Redesigning a nanobody against a fimbrial protein

The target was a fimbrial protein from Gammaproteobacteria, a component of hair-like fibres on the bacterial surface. The site lay along a beta strand rich in aromatic residues and took in a second strand and nearby loops.

Target sequence: SLTSPVGFSIRLTECSTAVSDQVKVAFYGVTDGKDPQVFKAGEGVNAASGIGLALFNELGQIIEPNTHSGFLSRLHEGDNTLRFHARYRATSREVTGGNANAFTWFALTYQ

Starting nanobody sequence: AVQLQASGGGFVQPGGSLRLSCAASGFTVNDYAMGWFRQAPGKEREFVSSIRRNTDITNYADSVKGRFTISRDNSKNTVYLQMNSLRAEDTATYYCAKQSTRTGPIGGIYWGQGTQVTVSS

Co-folded model of the target and the binder:
């Protein structure tokens, strides 16, 4: 890892467990060319190379891009918070500096 | 109400081209990251392309890079996907997508209705 992890969360409001008591999260985006487990970091002509953005669930398990991860989060009535963290990591022996912007999309599937 | 109306799908031979359109209402397309996803029968929905809000910064899945081009026409509040050099593996229902929030690098997805693209000899 090249940086300290940064936490983030997704807040689900007004949940009803009579309708659904579990949710899956999928994160989508362009993956790194050398490591399909991380998202591409850097964009444009000034992009860093050899670095990607890894996402992790609350249990510290890596979330594979573009797939529904196997972990189901159990919901309770009302508001729920799904917690994650992100960190950059090297994807090649040679890393070049530059911007490391990364953008991902997420989708929720209630079960 | 937010609505995304995808159109332009159809039947095409391998090597052919199609242009998909996503007409949006209820919001301004330039204010959000917009994108295209696709889903082939029996497979999970997958990311195809995106365009960042307020810029022309675009991203493409490796499988379509160099063949597909996403664009935005703010005067028509519409996003396009130009698909060239189509292959059988591009057969799928294509969905226009809007990020749910205007800011931040991570956003949820609001899906439009899909349009079918079939590439077959």
């Amino acid at each position: 890892s090249l940086t300290s992890p940064v936490g983030f969360s997704i807040r689900l409001t007004e949940c009803s467990t009579a309708v659904s008591d579990q949710v899956k999260v999928a994160f989508y985006g362009v993956t790194d060319g050398k490591d399909p487990q991380v998202f591409k970091a850097g964009e444009g002509v000034n992009a860093a190379s050899g670095i990607g953005l890894a996402l992790f669930n609350e249990l510290g398990q890596i979330i594979e891009p573009n797939t529904h991860s196997g972990f189901l989060s159990r919901l309770h009535e009302g508001d729920n918070t799904l917690r994650f963290h992100a960190r950059y990591r090297a994807t090649s022996r040679e890393v070049t500096g530059g911007n490391a912007n990364a953008f991902t999309w997420f989708a929720l599937t209630y079960q | 109400a937010v609505q995304l109306q995808a159109s332009g799908g159809g039947f095409v031979q391998p090597g052919g081209s199609l242009r998909l359109s996503c007409a949006a209402s209820g919001f301004t397309v330039n204010d959000y990251a917009m994108g295209w996803f696709r889903q082939a029968p029996g497979k999970e929905r997958e990311f195809v392309s995106s365009i960042r809000r307020n810029t022309d910064i675009t991203n493409y899945a490796d499988s379509v890079k160099g063949r597909f081009t996403i664009s935005r026409d703010n005067s028509k509040n519409t996003v396009y996907l130009q698909m060239n050099s189509l292959r059988a593996e591009d057969t799928a229902t294509y969905y226009c997508a809007k990020q749910s929030t205007r800011t931040g690098p991570i956003g949820g997805i609001y899906w439009g209705q899909g349009t079918q693209v079939t590439v077959s000899s």

All structures and binding outcomes here were computed, and none was measured. Residues are numbered sequentially along each chain, without an antibody numbering scheme.

In the starting model, the nanobody's CDR3 loop ran beside the target strand, with P105, G107 and I109 making backbone hydrogen bonds along target T104 and F106. Binder A33, F37, S50, A97, Q99 and I109 surrounded target W105, while R52 in CDR2 formed a salt bridge with target E43. A script chose the swaps, and each candidate was built from and compared with the working design, the best one so far.

1. G35N/I57Y/I109T made predicted affinity far lower. Binder I109 had packed against target Y28, W105 and F106, I57 had rested on target E43, and G35 had grazed target W105. Threonine offers those rings less hydrophobic surface, and asparagine needs more room than glycine. The candidate could not be placed reliably, however, and no single swap could be blamed.

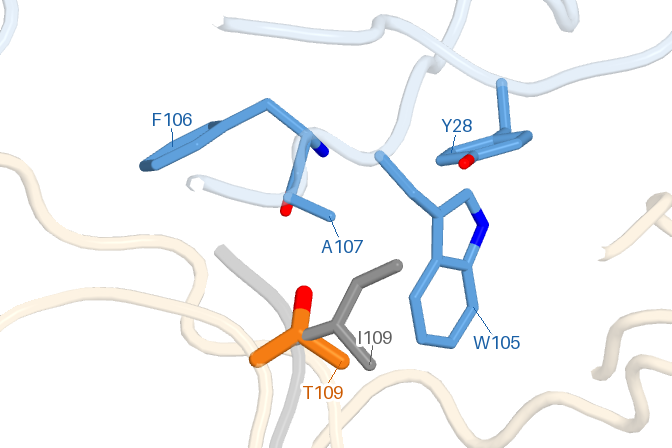
I109T overlaid on the earlier pose near target Y28, W105 and F106, with the old side chain gray, the new one orange and target residues blue. Dashes in these pictures mark polar contacts in a single prediction; some don't hold up in repeat predictions, and the text doesn't count them.

2. I106S was predicted to be harmful. This CDR3 isoleucine had packed against target F8, F27 and F106, whereas serine found no lasting partner. Binder P105 and G107 also each lost a backbone hydrogen bond to the target, suggesting that the hydrophobic side chain had helped to seat the loop.

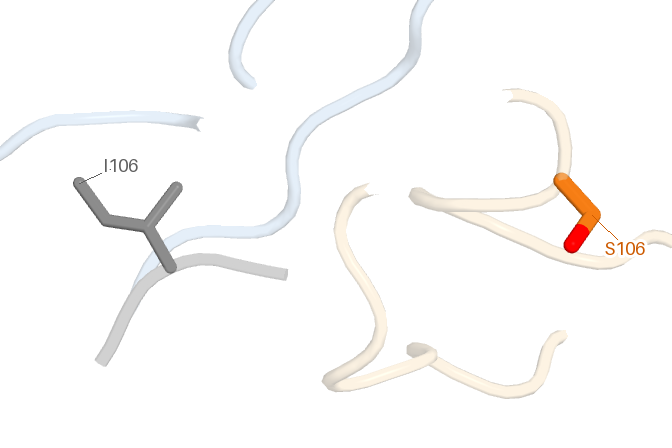
I106S, with the old binder overlaid on the new pose.

3. P105S/I106S/G108E raised predicted affinity and became the working design. Binder S105 kept proline's contacts with target F103 and T104, S106 hydrogen-bonded to target T104, and E108 packed against target F106, which glycine had only brushed. Since I106S alone had hurt, one or both of the accompanying swaps apparently let the loop accommodate serine. A swap's value can depend on its neighbours.

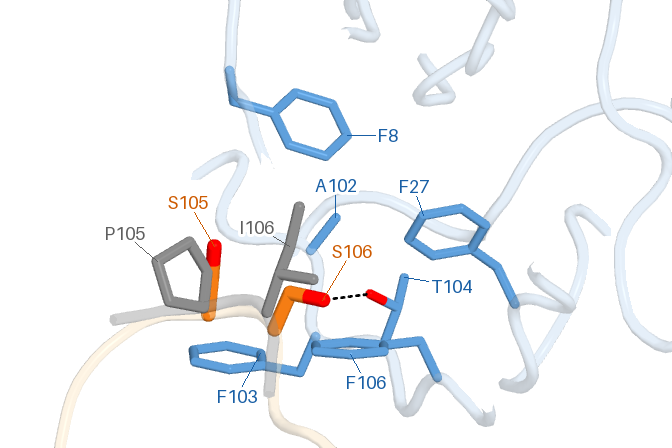
I106S and P105S among target F8, F27, F103, T104 and F106.

4. With R52K/Q99Y/G104Y, predicted affinity fell steeply. No dependable pose emerged. Binder R52 had paired with target E43, Q99 had bonded to the backbone of target T104, and G104 had skimmed target F103. Lysine preserves the charge, but the tyrosines add considerable bulk to CDR3, so crowding was one possible cause.

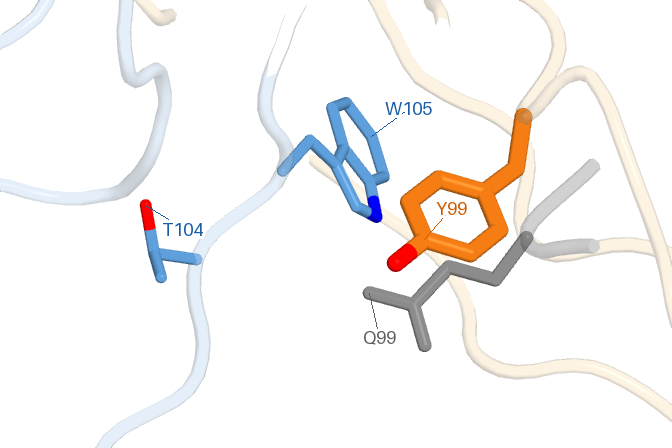
Q99Y beside target T104 and W105.

5. S105T was predicted to be harmless but no real gain, so serine stayed. Both residues touched target F103 and made a backbone hydrogen bond with target T104. That bond does not involve the side chain, which may explain why an extra methyl group mattered so little.

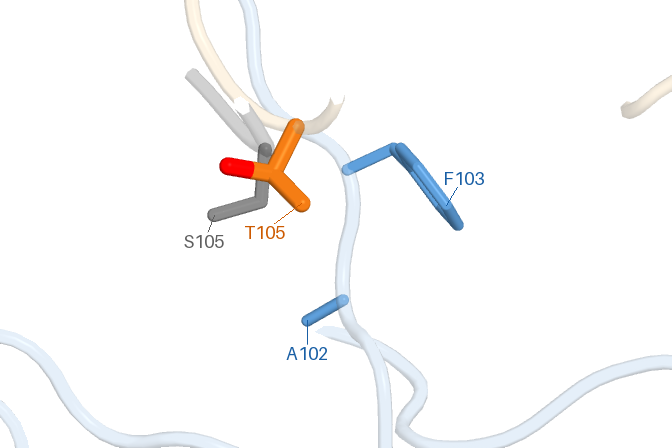
S105T beside target A102 and F103.

6. K98S/S105M/E108F gave much lower predicted affinity. Binder K98 had lain at the edge of target W105, with S105 against target F103 and E108 against target F106. Larger hydrophobic residues might seem suited to such aromatic neighbours, but the candidate had no trustworthy pose, leaving the cause unresolved.

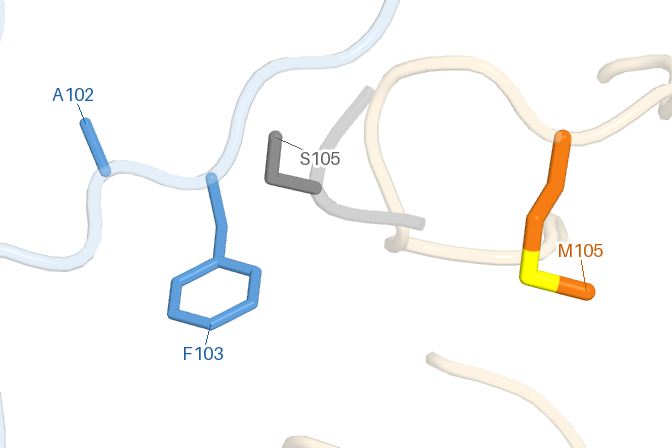
S105M overlaid on the earlier pose near target A102 and F103.

7. A33I/R52F/K98I was predicted to be very harmful. Phenylalanine could not reproduce the salt bridge from binder R52 to target E43, and isoleucine may have been too large where A33, in CDR1, had met target W105. Both remained guesses, as no convincing complex was modelled.

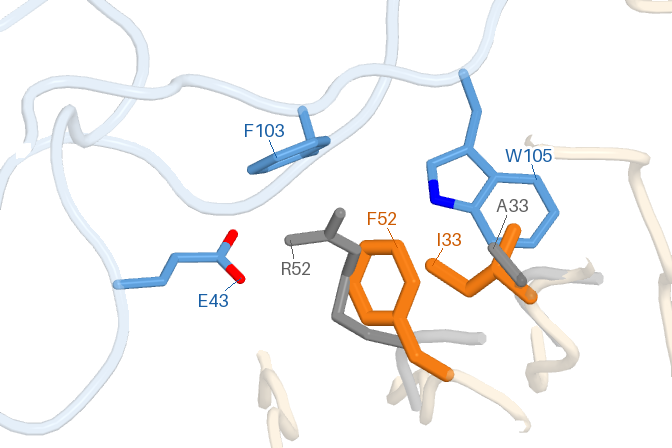
A33I and R52F overlaid on the earlier pose near target E43, F103 and W105.

8. E108A lowered predicted affinity. Alanine still packed against target F106, so the contacts did not explain the drop. Glutamate's length or charge may have contributed something that a methyl group could not.

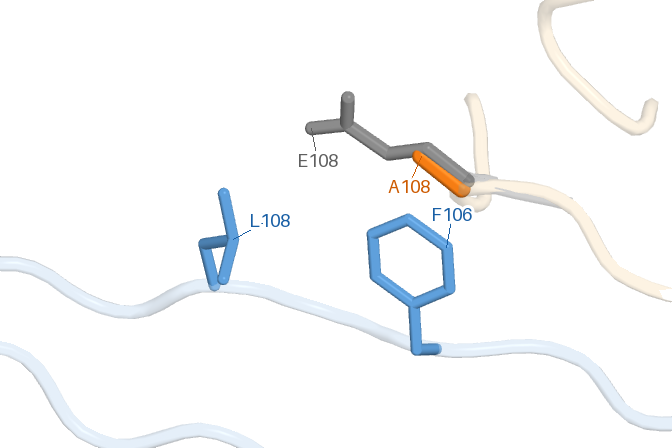
E108A beside target F106 and L108.

9. For R52Y, predicted affinity was lower. Tyrosine lay against target E43 and F103, the same partners arginine had, but the salt bridge was gone. This suggested that the positive charge mattered beyond simply filling the space.

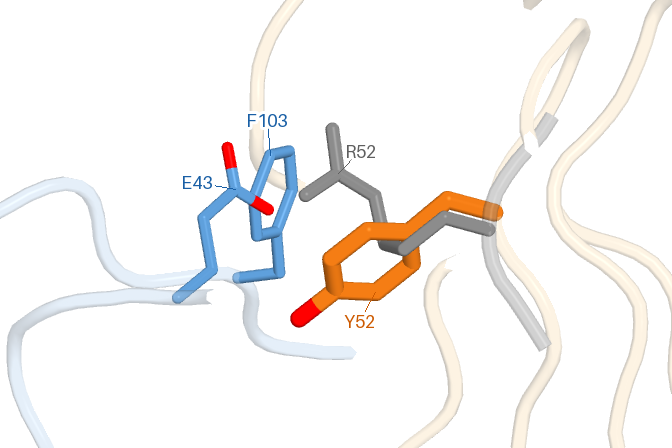
R52Y beside target E43 and F103.

10. T103D/S105P/E108G sharply reduced predicted affinity. The pose shifted: binder Q99, S106 and G107 lost their hydrogen bonds to target T104, and G107 paired with target L108, further along the strand. Binder P105 and G108 made only glancing contact, and position 103 had no steady partner before or after. Apart from T103D, this recreated candidate 2, consistent with S106 needing support from its neighbours.

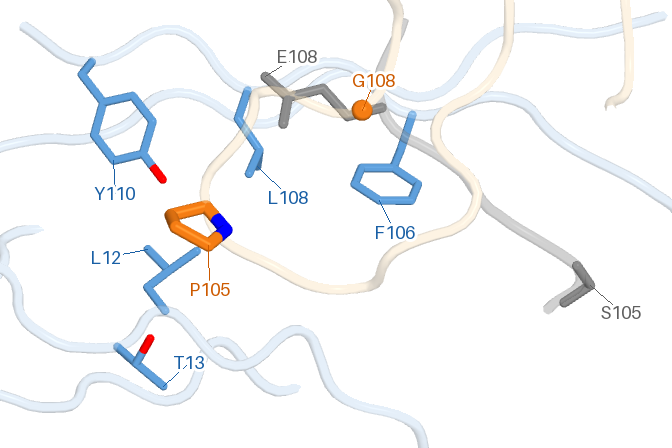
S105P and E108G near target F106, L108 and Y110, with the old binder overlaid on the new pose.

11. G35S/S50R/S106G was predicted to be severely harmful. Binder G35 and S50 had both bordered target W105, where larger residues, especially arginine, may not have fitted. S106G also removed the hydroxyl available to target T104. With combined swaps and no reliable pose, these effects could not be separated.

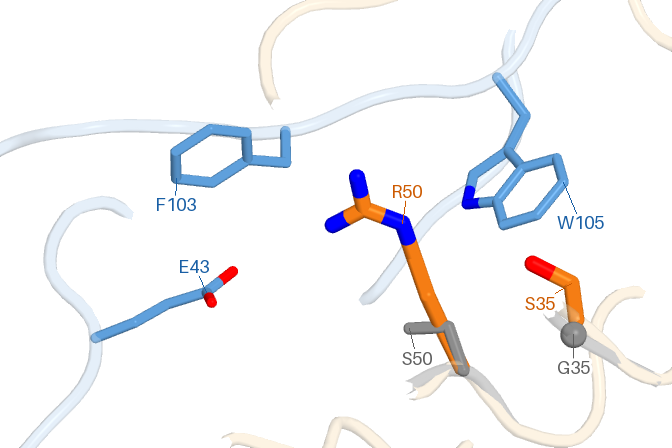
S50R and G35S overlaid on the earlier pose near target E43, F103 and W105.

12. S50D was predicted to be helpful and joined the working design. Serine had only packed against target W105, while aspartate also hydrogen-bonded to it. Tryptophan's ring carries an NH donor for which a carboxylate is a good partner, a likely reason for the gain. Binder A33, F47 and R52 gained packing too, although E44 lost a hydrogen bond to target H68, and Q99 and S106 lost theirs to target T104.

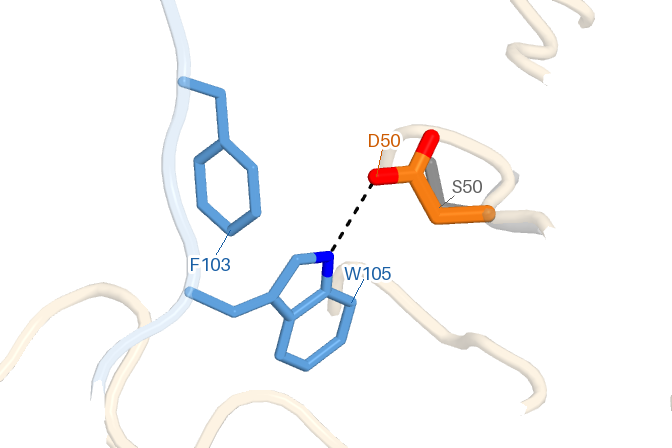
S50D beside target F103 and W105.

13. E108V left predicted affinity lower. In the working design, glutamate reached both target F106 and L108, but valine reached only the first. Neighbouring binder G107 also lost its backbone bond to target F106, though I109 gained contact with target A107. Together with E108A, this suggested that short hydrophobic residues were poor substitutes for the longer, charged one.

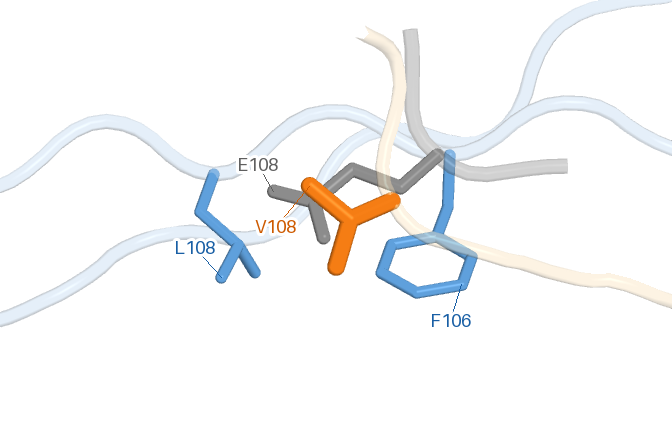
E108V beside target F106 and L108.

14. D50L brought a large fall in predicted affinity. Leucine packed against target F103 and W105 but could not accept the hydrogen bond, and binder F47, R52 and I57 each lost some packing. As both serine and aspartate fared better, the position seemed to favor a small polar residue despite its aromatic surroundings.

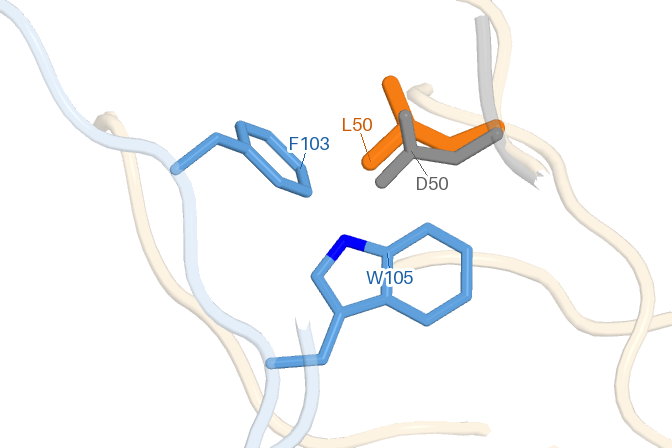
D50L beside target F103 and W105.

15. Q99N gave higher predicted affinity and was carried forward. In the working design, glutamine had touched only target F103. Asparagine, one methylene shorter, kept that contact, added target W105 and restored the hydrogen bond to the backbone of target T104. Binder S106 regained its own bond to that threonine and T101 met target F103, although F47 lost contact with target W105. The shorter amide probably fitted better once D50 was present.

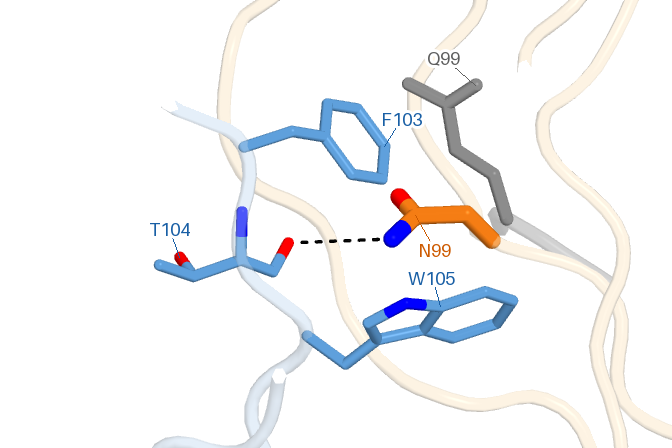
Q99N beside target F103, T104 and W105.

16. G35F/N99Y/S105M was predicted to be strongly harmful and was discarded. It put large rings at binder positions 35 and 99, both next to target W105, and removed the N99 amide that had faced target T104. Overcrowding was plausible, but there was no credible pose to confirm it.

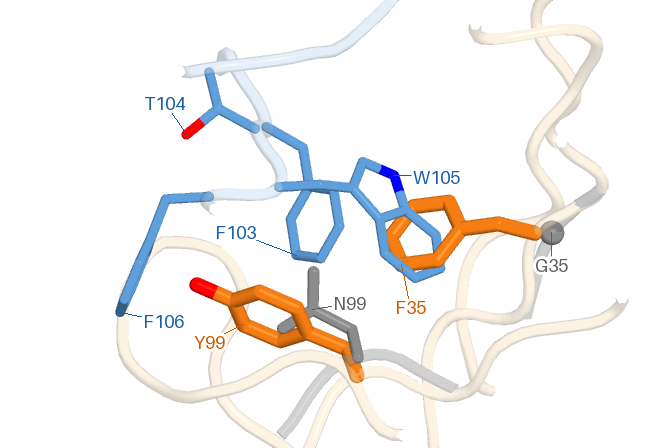
N99Y and G35F overlaid on the earlier pose near target F103, T104, W105 and F106.

The best design was candidate 15, which carried S50D/Q99N/P105S/I106S/G108E. Its predicted affinity was far higher than that of the starting nanobody, and its interface was modelled with confidence.

Final sequence: AVQLQASGGGFVQPGGSLRLSCAASGFTVNDYAMGWFRQAPGKEREFVSDIRRNTDITNYADSVKGRFTISRDNSKNTVYLQMNSLRAEDTATYYCAKNSTRTGSSGEIYWGQGTQVTVSS

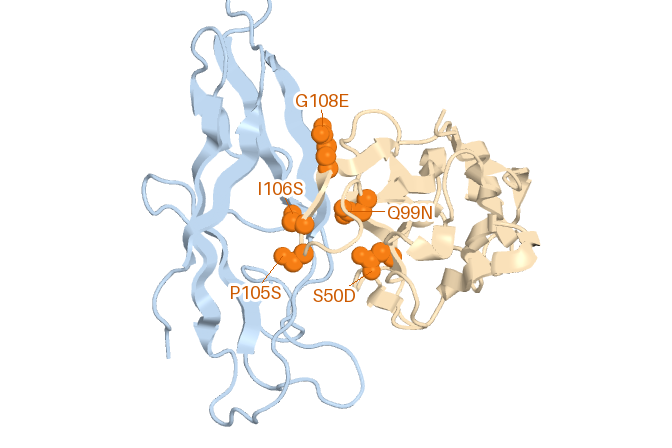
The final complex, with the target pale blue, the binder pale orange and side chains that differ from the start as orange spheres.

For this target, the predictions favored a CDR3 lying along the aromatic strand, with binder positions 105, 107 and 109 making backbone bonds along target T104 and F106. Serine and threonine served about equally at binder position 105, and glutamate beat alanine and valine at 108. Serine at binder position 106 could bond to target T104, but did well only alongside the swaps at 105 and 108.

Around target W105, the models favored hydrophobic packing from binder F37, A97 and I109, none of which was tested alone, together with short polar side chains. Binder D50 bonded to the tryptophan and N99 to the adjacent backbone, while R52 supplied a positive partner for target E43. The predictions argued against giving up that salt bridge or placing leucine at binder position 50. They also disfavored extra bulk at binder positions 33, 35 and 99, though that evidence came only from combined swaps.